Mutations in a minibinder against a gammaproteobacterial anti-anti-sigma factor

The binder covers a mostly helical surface of an anti-anti-sigma factor from Gammaproteobacteria, where exposed leucines and valines lie among polar and charged side chains. All structures and binding effects described here are computed, and none is measured.

Target sequence: MIELHRNGQRLAIAGELTIYHAAEVHAALVPLYAETELDIDLSGVSEFDTSGVQVLLLAKREMAQAGHALRLSGHSQAVLDVFALLELGGLFGDPQLLPAGGAPA

Starting binder, 74 residues: SRLTKREKLEVLRRRAAYLRETIDSGSGGAFAAFGLDPNKADDPLERRLLRNAKESMIELLAIVEARIRKVDAQ

Predicted complex (target, then binder):
Amino acid sequence: MIELHRNGQRLAIAGELTIYHAAEVHAALVPLYAETELDIDLSGVSEFDTSGVQVLLLAKREMAQAGHALRLSGHSQAVLDVFALLELGGLFGDPQLLPAGGAPA
Amino acid sequence: SRLTKREKLEVLRRRAAYLRETIDSGSGGAFAAFGLDPNKADDPLERRLLRNAKESMIELLAIVEARIRKVDAQ
Repeated sequence: MIELHRNGQRLAIAGELTIYHAAEVHAALVPLYAETELDIDLSGVSEFDTSGVQVLLLAKREMAQAGHALRLSGHSQAVLDVFALLELGGLFGDPQLLPAGGAPA
Repeated sequence: SRLTKREKLEVLRRRAAYLRETIDSGSGGAFAAFGLDPNKADDPLERRLLRNAKESMIELLAIVEARIRKVDAQ
């Protein structure tokens, strides 16, 4: 189960952000890349895996290429566990770490 | 999480293999998980999303591989 709630430049994700729902979350994010700022609220994420990380990495790359700001907030325990496994702590909280991901000029 | 070294390596290696297979084949796997079809990207937005999706998979594979080396060395 996954629920997505948009309020302006904020998208709240509740439920399983996993391989089984990544496409739905990705599809909901694509139109939001046009926003100059986007806050993804992860507080309701009950399950998270590396496919969820892929969704967030793609969003970060798309927003950076647009010159737009992306912020992740409210990381649930499920998200924190995967971030710790992959040592992602600085990657999404520091824009200087994002733009160098091989993006075309 | 409270995964053991062996459990961490199992998870990480399985994901790395999945990502490598998808990147090498250029289709299926993780592309399908995003609802992207490399063979039908005719418009510029879809082409950009596919390119960036592939680049993000390469980035994630590098992250996973670095973690495997670090965990294995512990």

Binder helix 1 lies against target T50 and L85, and helix 2 meets target A23, Q54 and V55. Helix 3 runs from target E62 and R61 past L57 to E87 and L88. Each candidate is made from, and compared with, the best design so far, called the reference.

1. The mutations are A to G at position 30, which grazes target Q54, and K to I at position 70, which forms a salt bridge with target E87. Bearing both, the binder is predicted to bind much less strongly, and it cannot be placed reliably. Glycine may loosen helix 2 and isoleucine cannot pair with a charge, but their effects are not separated.

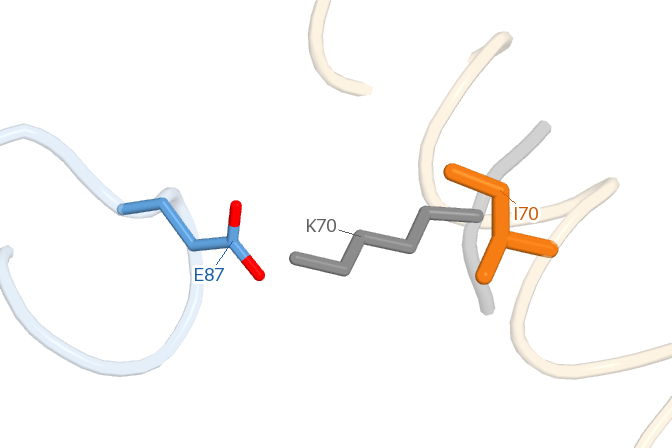
K to I at position 70 beside target E87, with the old side chain gray, the new one orange and the target residue blue. These views use one predicted model apiece and draw its polar contacts as dashes; a bond that most other predictions lack is treated as absent in the text.

2. The mutation is L to A at position 60, where helix 3 rests on target Q54 and L57. Taken on its own, it appears to strongly disfavor modelled binding. No dependable bound arrangement emerges, probably because alanine is too short to fill this central hydrophobic contact.

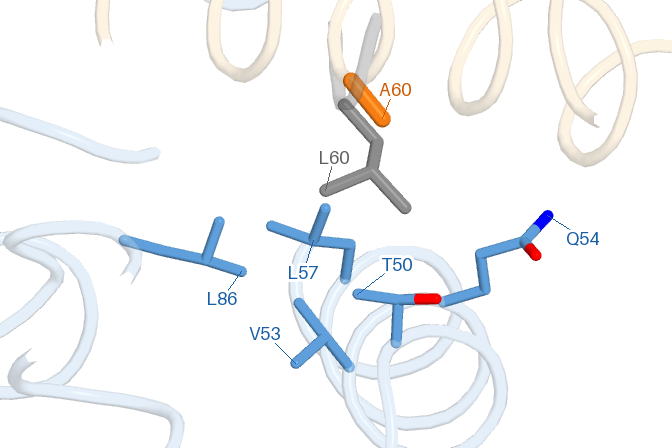
L to A at position 60, overlaid on the earlier pose, near target T50, Q54 and L57.

3. This candidate combines L to Q at position 12, which touches target L85, with E to Y at position 55, which lies against target R61. Its predicted binding trails far behind the reference's. Its placement is uncertain, and either a lost nonpolar contact or a lost negative charge near the arginine could be responsible.

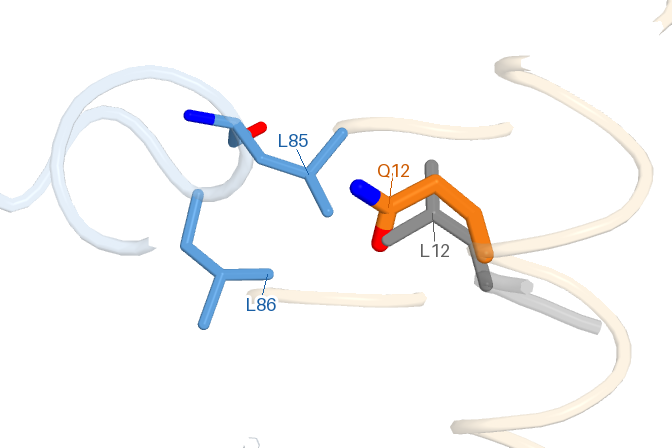
L to Q at position 12, overlaid on the earlier pose, near target L85 and L86.

4. S to G at position 1, a loop site without lasting target contact, accompanies I to M at position 63, which touches target L88. Computed binding decreases sharply, leaving no well-defined complex. Replacing a branched interface side chain with a flexible one is the likelier cause, though it is not isolated.

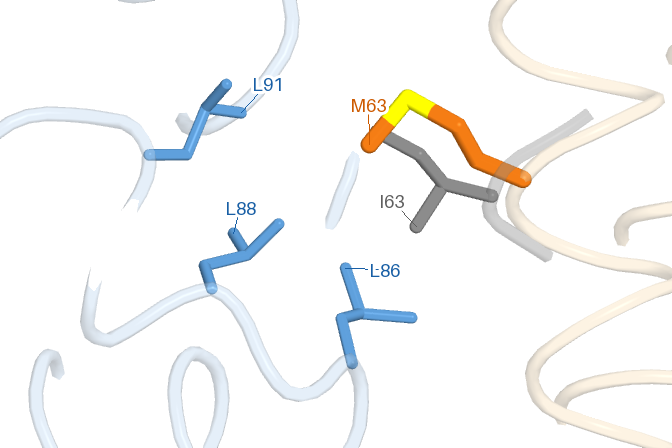
I to M at position 63, overlaid on the earlier pose, near target L86, L88 and L91.

5. The mutations are L to E at position 12, against target L85, and R to L at position 48, which pairs with target E62. The predicted verdict is a large loss. The binder has no reliable placement, plausibly because it brings a charge to a nonpolar patch while giving up a salt bridge.

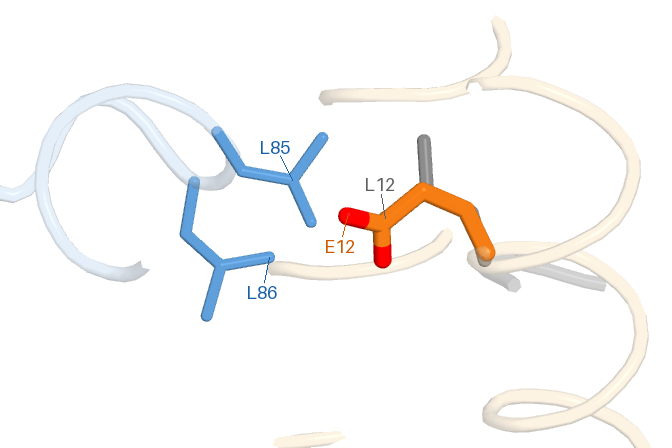
L to E at position 12, overlaid on the earlier pose, near target L85 and L86.

6. L to Y at position 19, which brushes target Q54, accompanies R to Q at position 67, which contacts target L85 and L86 and pairs with E87. The prediction is better binding, and this candidate becomes the reference. Binder Y19 packs against and hydrogen-bonds to target T50, while binder Q67 touches target L86 and hydrogen-bonds to E87. Binder F34, L60 and I63 also gain contacts, suggesting a closer fit that either mutation could produce.

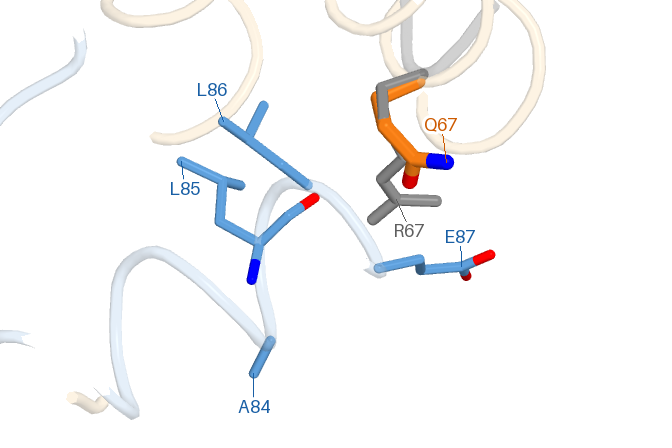
R to Q at position 67, near target L85, L86 and E87.

7. The mutation is A to I at position 16, a helix 1 site with no consistent target contact. With this substitution, the binder is predicted to bind more strongly. Binder I16 reaches target T50, and binder K5 and L9 meet target L85, although binder R15 loses its hydrogen bonds to target T50 and S51. The larger side chain probably fills a gap. The new reference carries I16, Y19 and Q67.

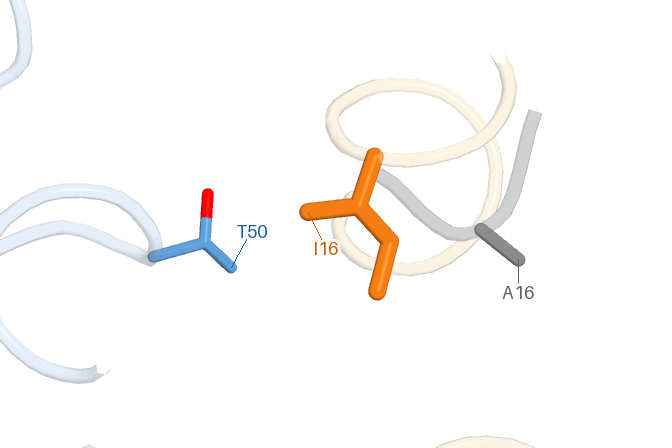
A to I at position 16, beside target T50.

8. The mutation is L to Y at position 49, where helix 3 meets target H26, V30 and E62. By itself, it appears to weaken predicted binding greatly. Tyrosine keeps those partners and adds target Y33, but binder F34, L45 and A53 lose contacts. The ring may be bulky enough to push neighboring surfaces apart.

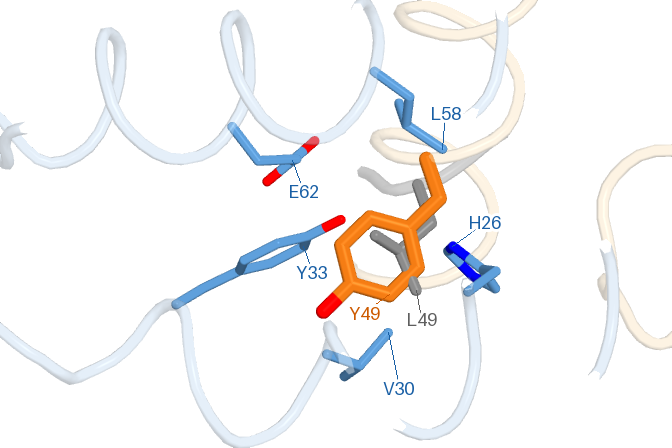
L to Y at position 49, near target H26, V30, Y33 and E62.

9. M to E at position 57, which skims target Q54, is paired with I to M at position 63, now against target L86 and L88. Modelled binding falls far short of the reference's. Binder E57 gains no partner, and binder M63 exchanges target L86 for L57 and L91. An unpaired charge, altered packing or both may account for the loss.

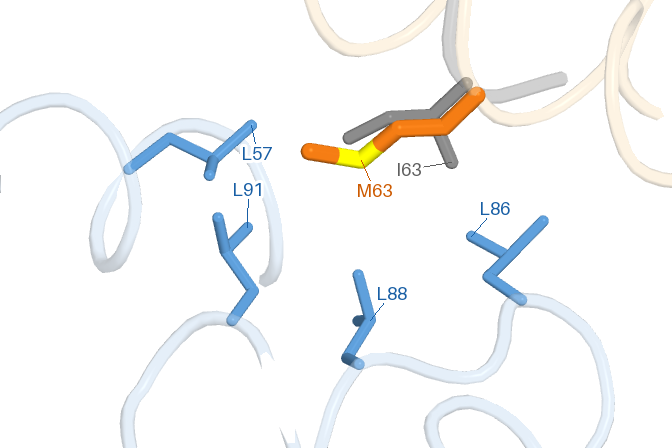
I to M at position 63, near target L57, L86, L88 and L91.

10. The mutations are F to K at position 34, which covers target A22, Q54 and V55, and A to R at position 53, which touches target Q54 and L58. The computed change in binding is a large decrease. Binder K34 makes no persistent contact, binder R53 loses target L58, and the backbone bond between binder A33 and target A23 disappears. Long, charged side chains seem poorly suited to one or both sites.

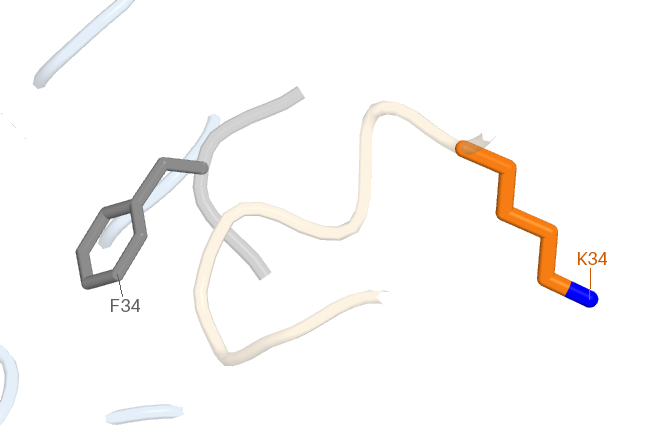
F to K at position 34, with the old binder overlaid on the new pose.

11. The mutation is S to H at position 56, where helix 3 touches target L57. The modelled result is a heavy loss. Histidine adds contact with target L58 and a hydrogen bond to R61, but binder K5, L12 and A33 lose interactions. A large residue here probably shifts the other helices out of place.

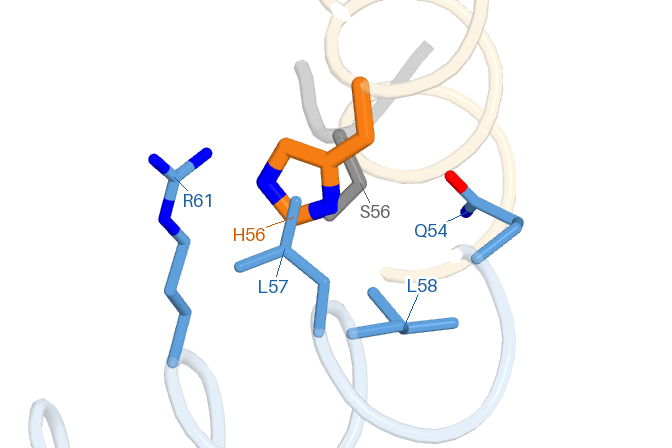
S to H at position 56, near target L57, L58 and R61.

12. The mutation is M to H at position 57, in marginal contact with target Q54. Predicted binding is far worse. Histidine hydrogen-bonds to that glutamine, while binder K5, L12 and F34 lose contacts. Accommodating a polar group here may cost more than the new bond returns.

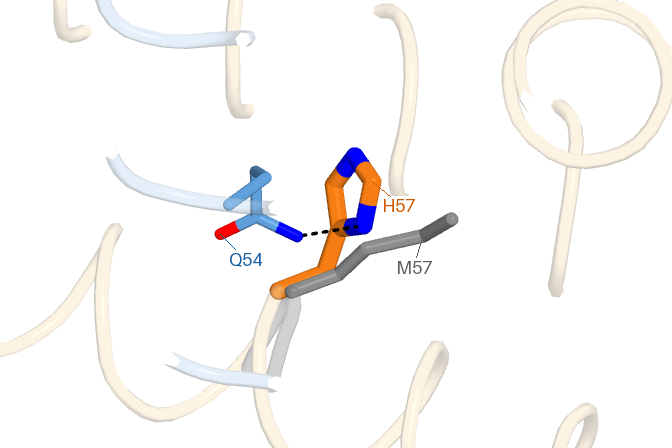
M to H at position 57, beside target Q54.

13. The mutation is E to N at position 55, alongside target R61. Carrying it, the binder is expected to bind much less strongly. Asparagine still touches the arginine, binder S56 gains a hydrogen bond to it, and binder L45 leaves target V30. These small shifts do not explain so large a drop, though lost charge attraction might.

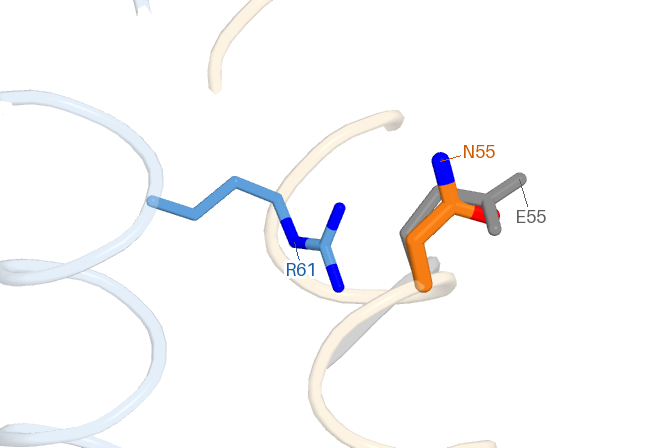
E to N at position 55, beside target R61.

14. L to F at position 12, now touching target T50, L85 and L86, accompanies I to A at position 16, against target T50. Taken together, they appear to strongly disfavor computed binding. Binder F12 additionally reaches target D49 and V82, whereas binder A16 scarcely meets target T50. Undoing the gain of candidate 7 probably contributes, and the ring may also crowd helix 1.

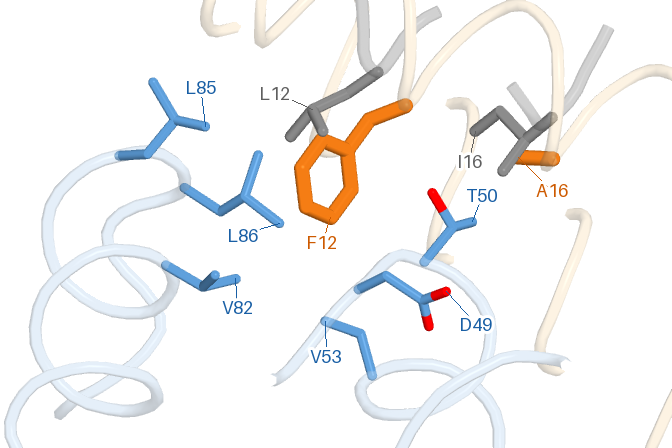
L to F at position 12 and I to A at position 16, near target D49, T50, V82 and L85.

15. The mutation is S to D at position 56, next to target L57. Predicted binding trails that of the reference. Aspartate forms a salt bridge with target R61, yet binder K5, L12 and A33 lose the same interactions as with histidine. The site seems to prefer a small residue, with the charge pair perhaps softening the penalty.

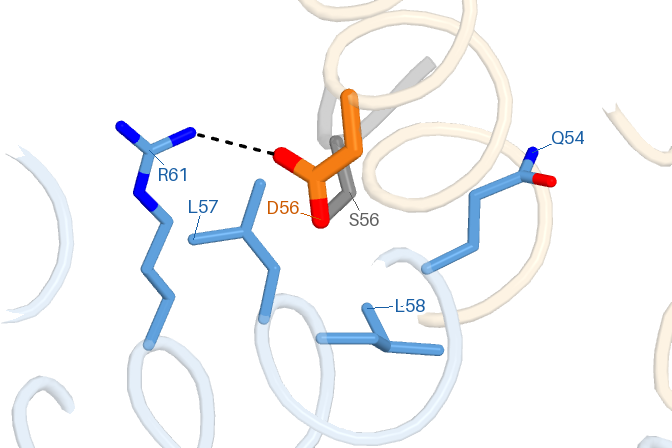
S to D at position 56, near target L57, L58 and R61.

16. L to F at position 49, against target H26, V30 and E62, joins N to H at position 52, which hydrogen-bonds to target E62 and Q65. The computed verdict is a large loss. Both new residues contact target L58, and neither retains target E62. The rings may displace helix 3, although their individual shares are unknown.

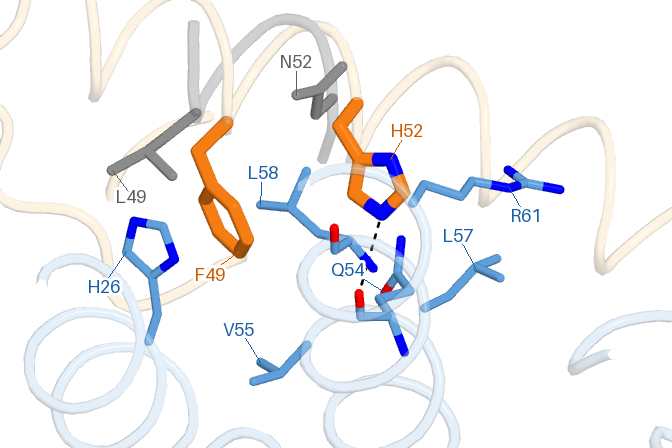
L to F at position 49 and N to H at position 52 near target H26 and L58, with the old binder overlaid on the new pose.

17. A to L at position 33, whose backbone bonds to target A23, comes with Q to N at position 67, against target L86 and E87. The prediction is worse binding. Binder L33 adds target I19, S51 and Q54, and binder N67 bonds to the backbone of target L86. Binder F34, A53 and L60 each lose an interaction, which may outweigh those additions.

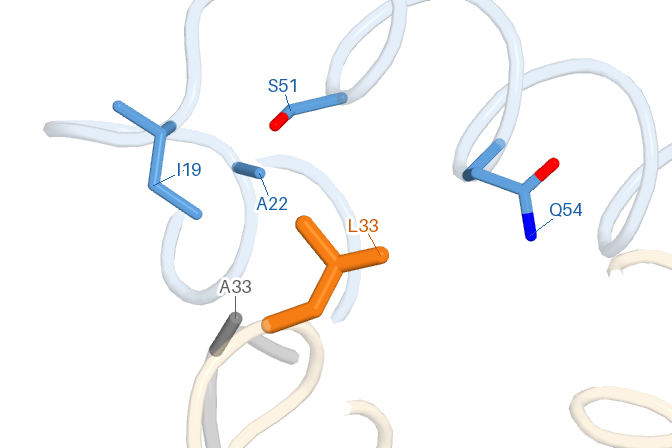
A to L at position 33, near target I19, S51 and Q54.

18. F to Y at position 34, on target A22, Q54 and V55, is combined with E to N at position 55, beside target R61. Bearing both, the binder is predicted to bind far less strongly. Tyrosine keeps its partners and hydrogen-bonds to target Q54, while binder L12 and L45 lose contacts. The position 55 mutation is already very costly alone, so the effect of tyrosine remains unresolved.

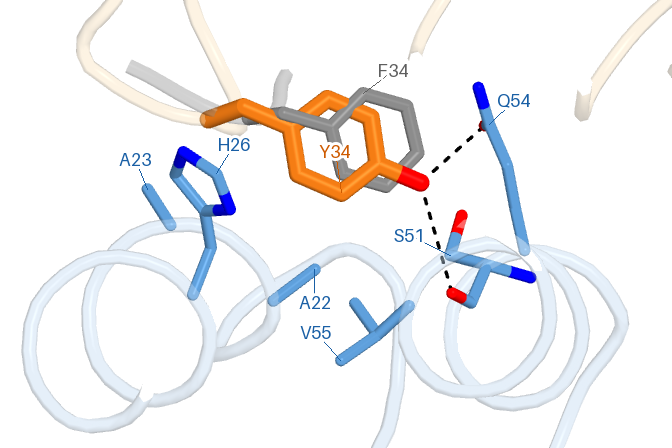
F to Y at position 34, near target A22, Q54 and V55.

The best design overall is candidate 7, with a confidently modelled interface and far better predicted binding than the start. It carries A to I at position 16, L to Y at position 19 and R to Q at position 67.

Final sequence: SRLTKREKLEVLRRRIAYYRETIDSGSGGAFAAFGLDPNKADDPLERRLLRNAKESMIELLAIVEAQIRKVDAQ

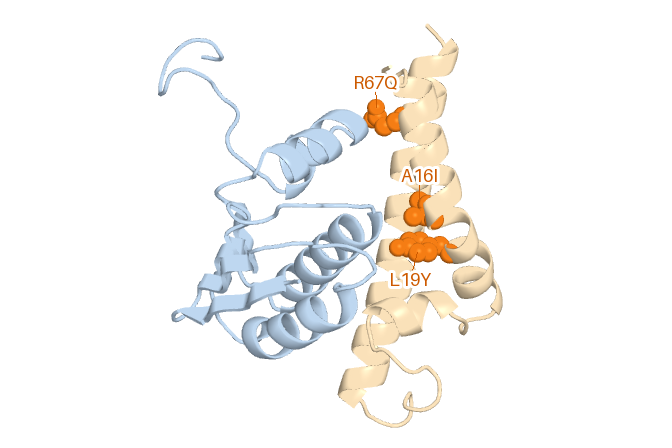
The final complex, with the target pale blue, the binder pale orange and the side chains that differ from the start as orange spheres.

Against this target, the predictions favor closely fitted hydrophobic side chains: binder L12 and I16 around target T50, binder L60 on target T50, V53 and L57, binder I63 on target L86 and L88, and the ring of binder F34 over target Q54 and V55. The evidence is most direct for positions 16 and 60, which are each mutated alone. Binder Y19 and Q67 are favored as a pair, with the tyrosine resting on target Q54 in the final model. Around this core, the favored design matches charges, setting binder R48 against target E62, binder E55 and E59 near target R61, and binder K5 and K70 against target E87. Binder N52 supplies hydrogen bonds to target E62 and Q65.

The predictions argue against aromatic bulk at binder position 49, enlarging the serine at 56, polar replacements at 57, shortening the leucine at 60 and removing the negative charge at 55. They favor filling an open gap while the rest of the interface stays seated, since a new local contact often comes at the expense of others.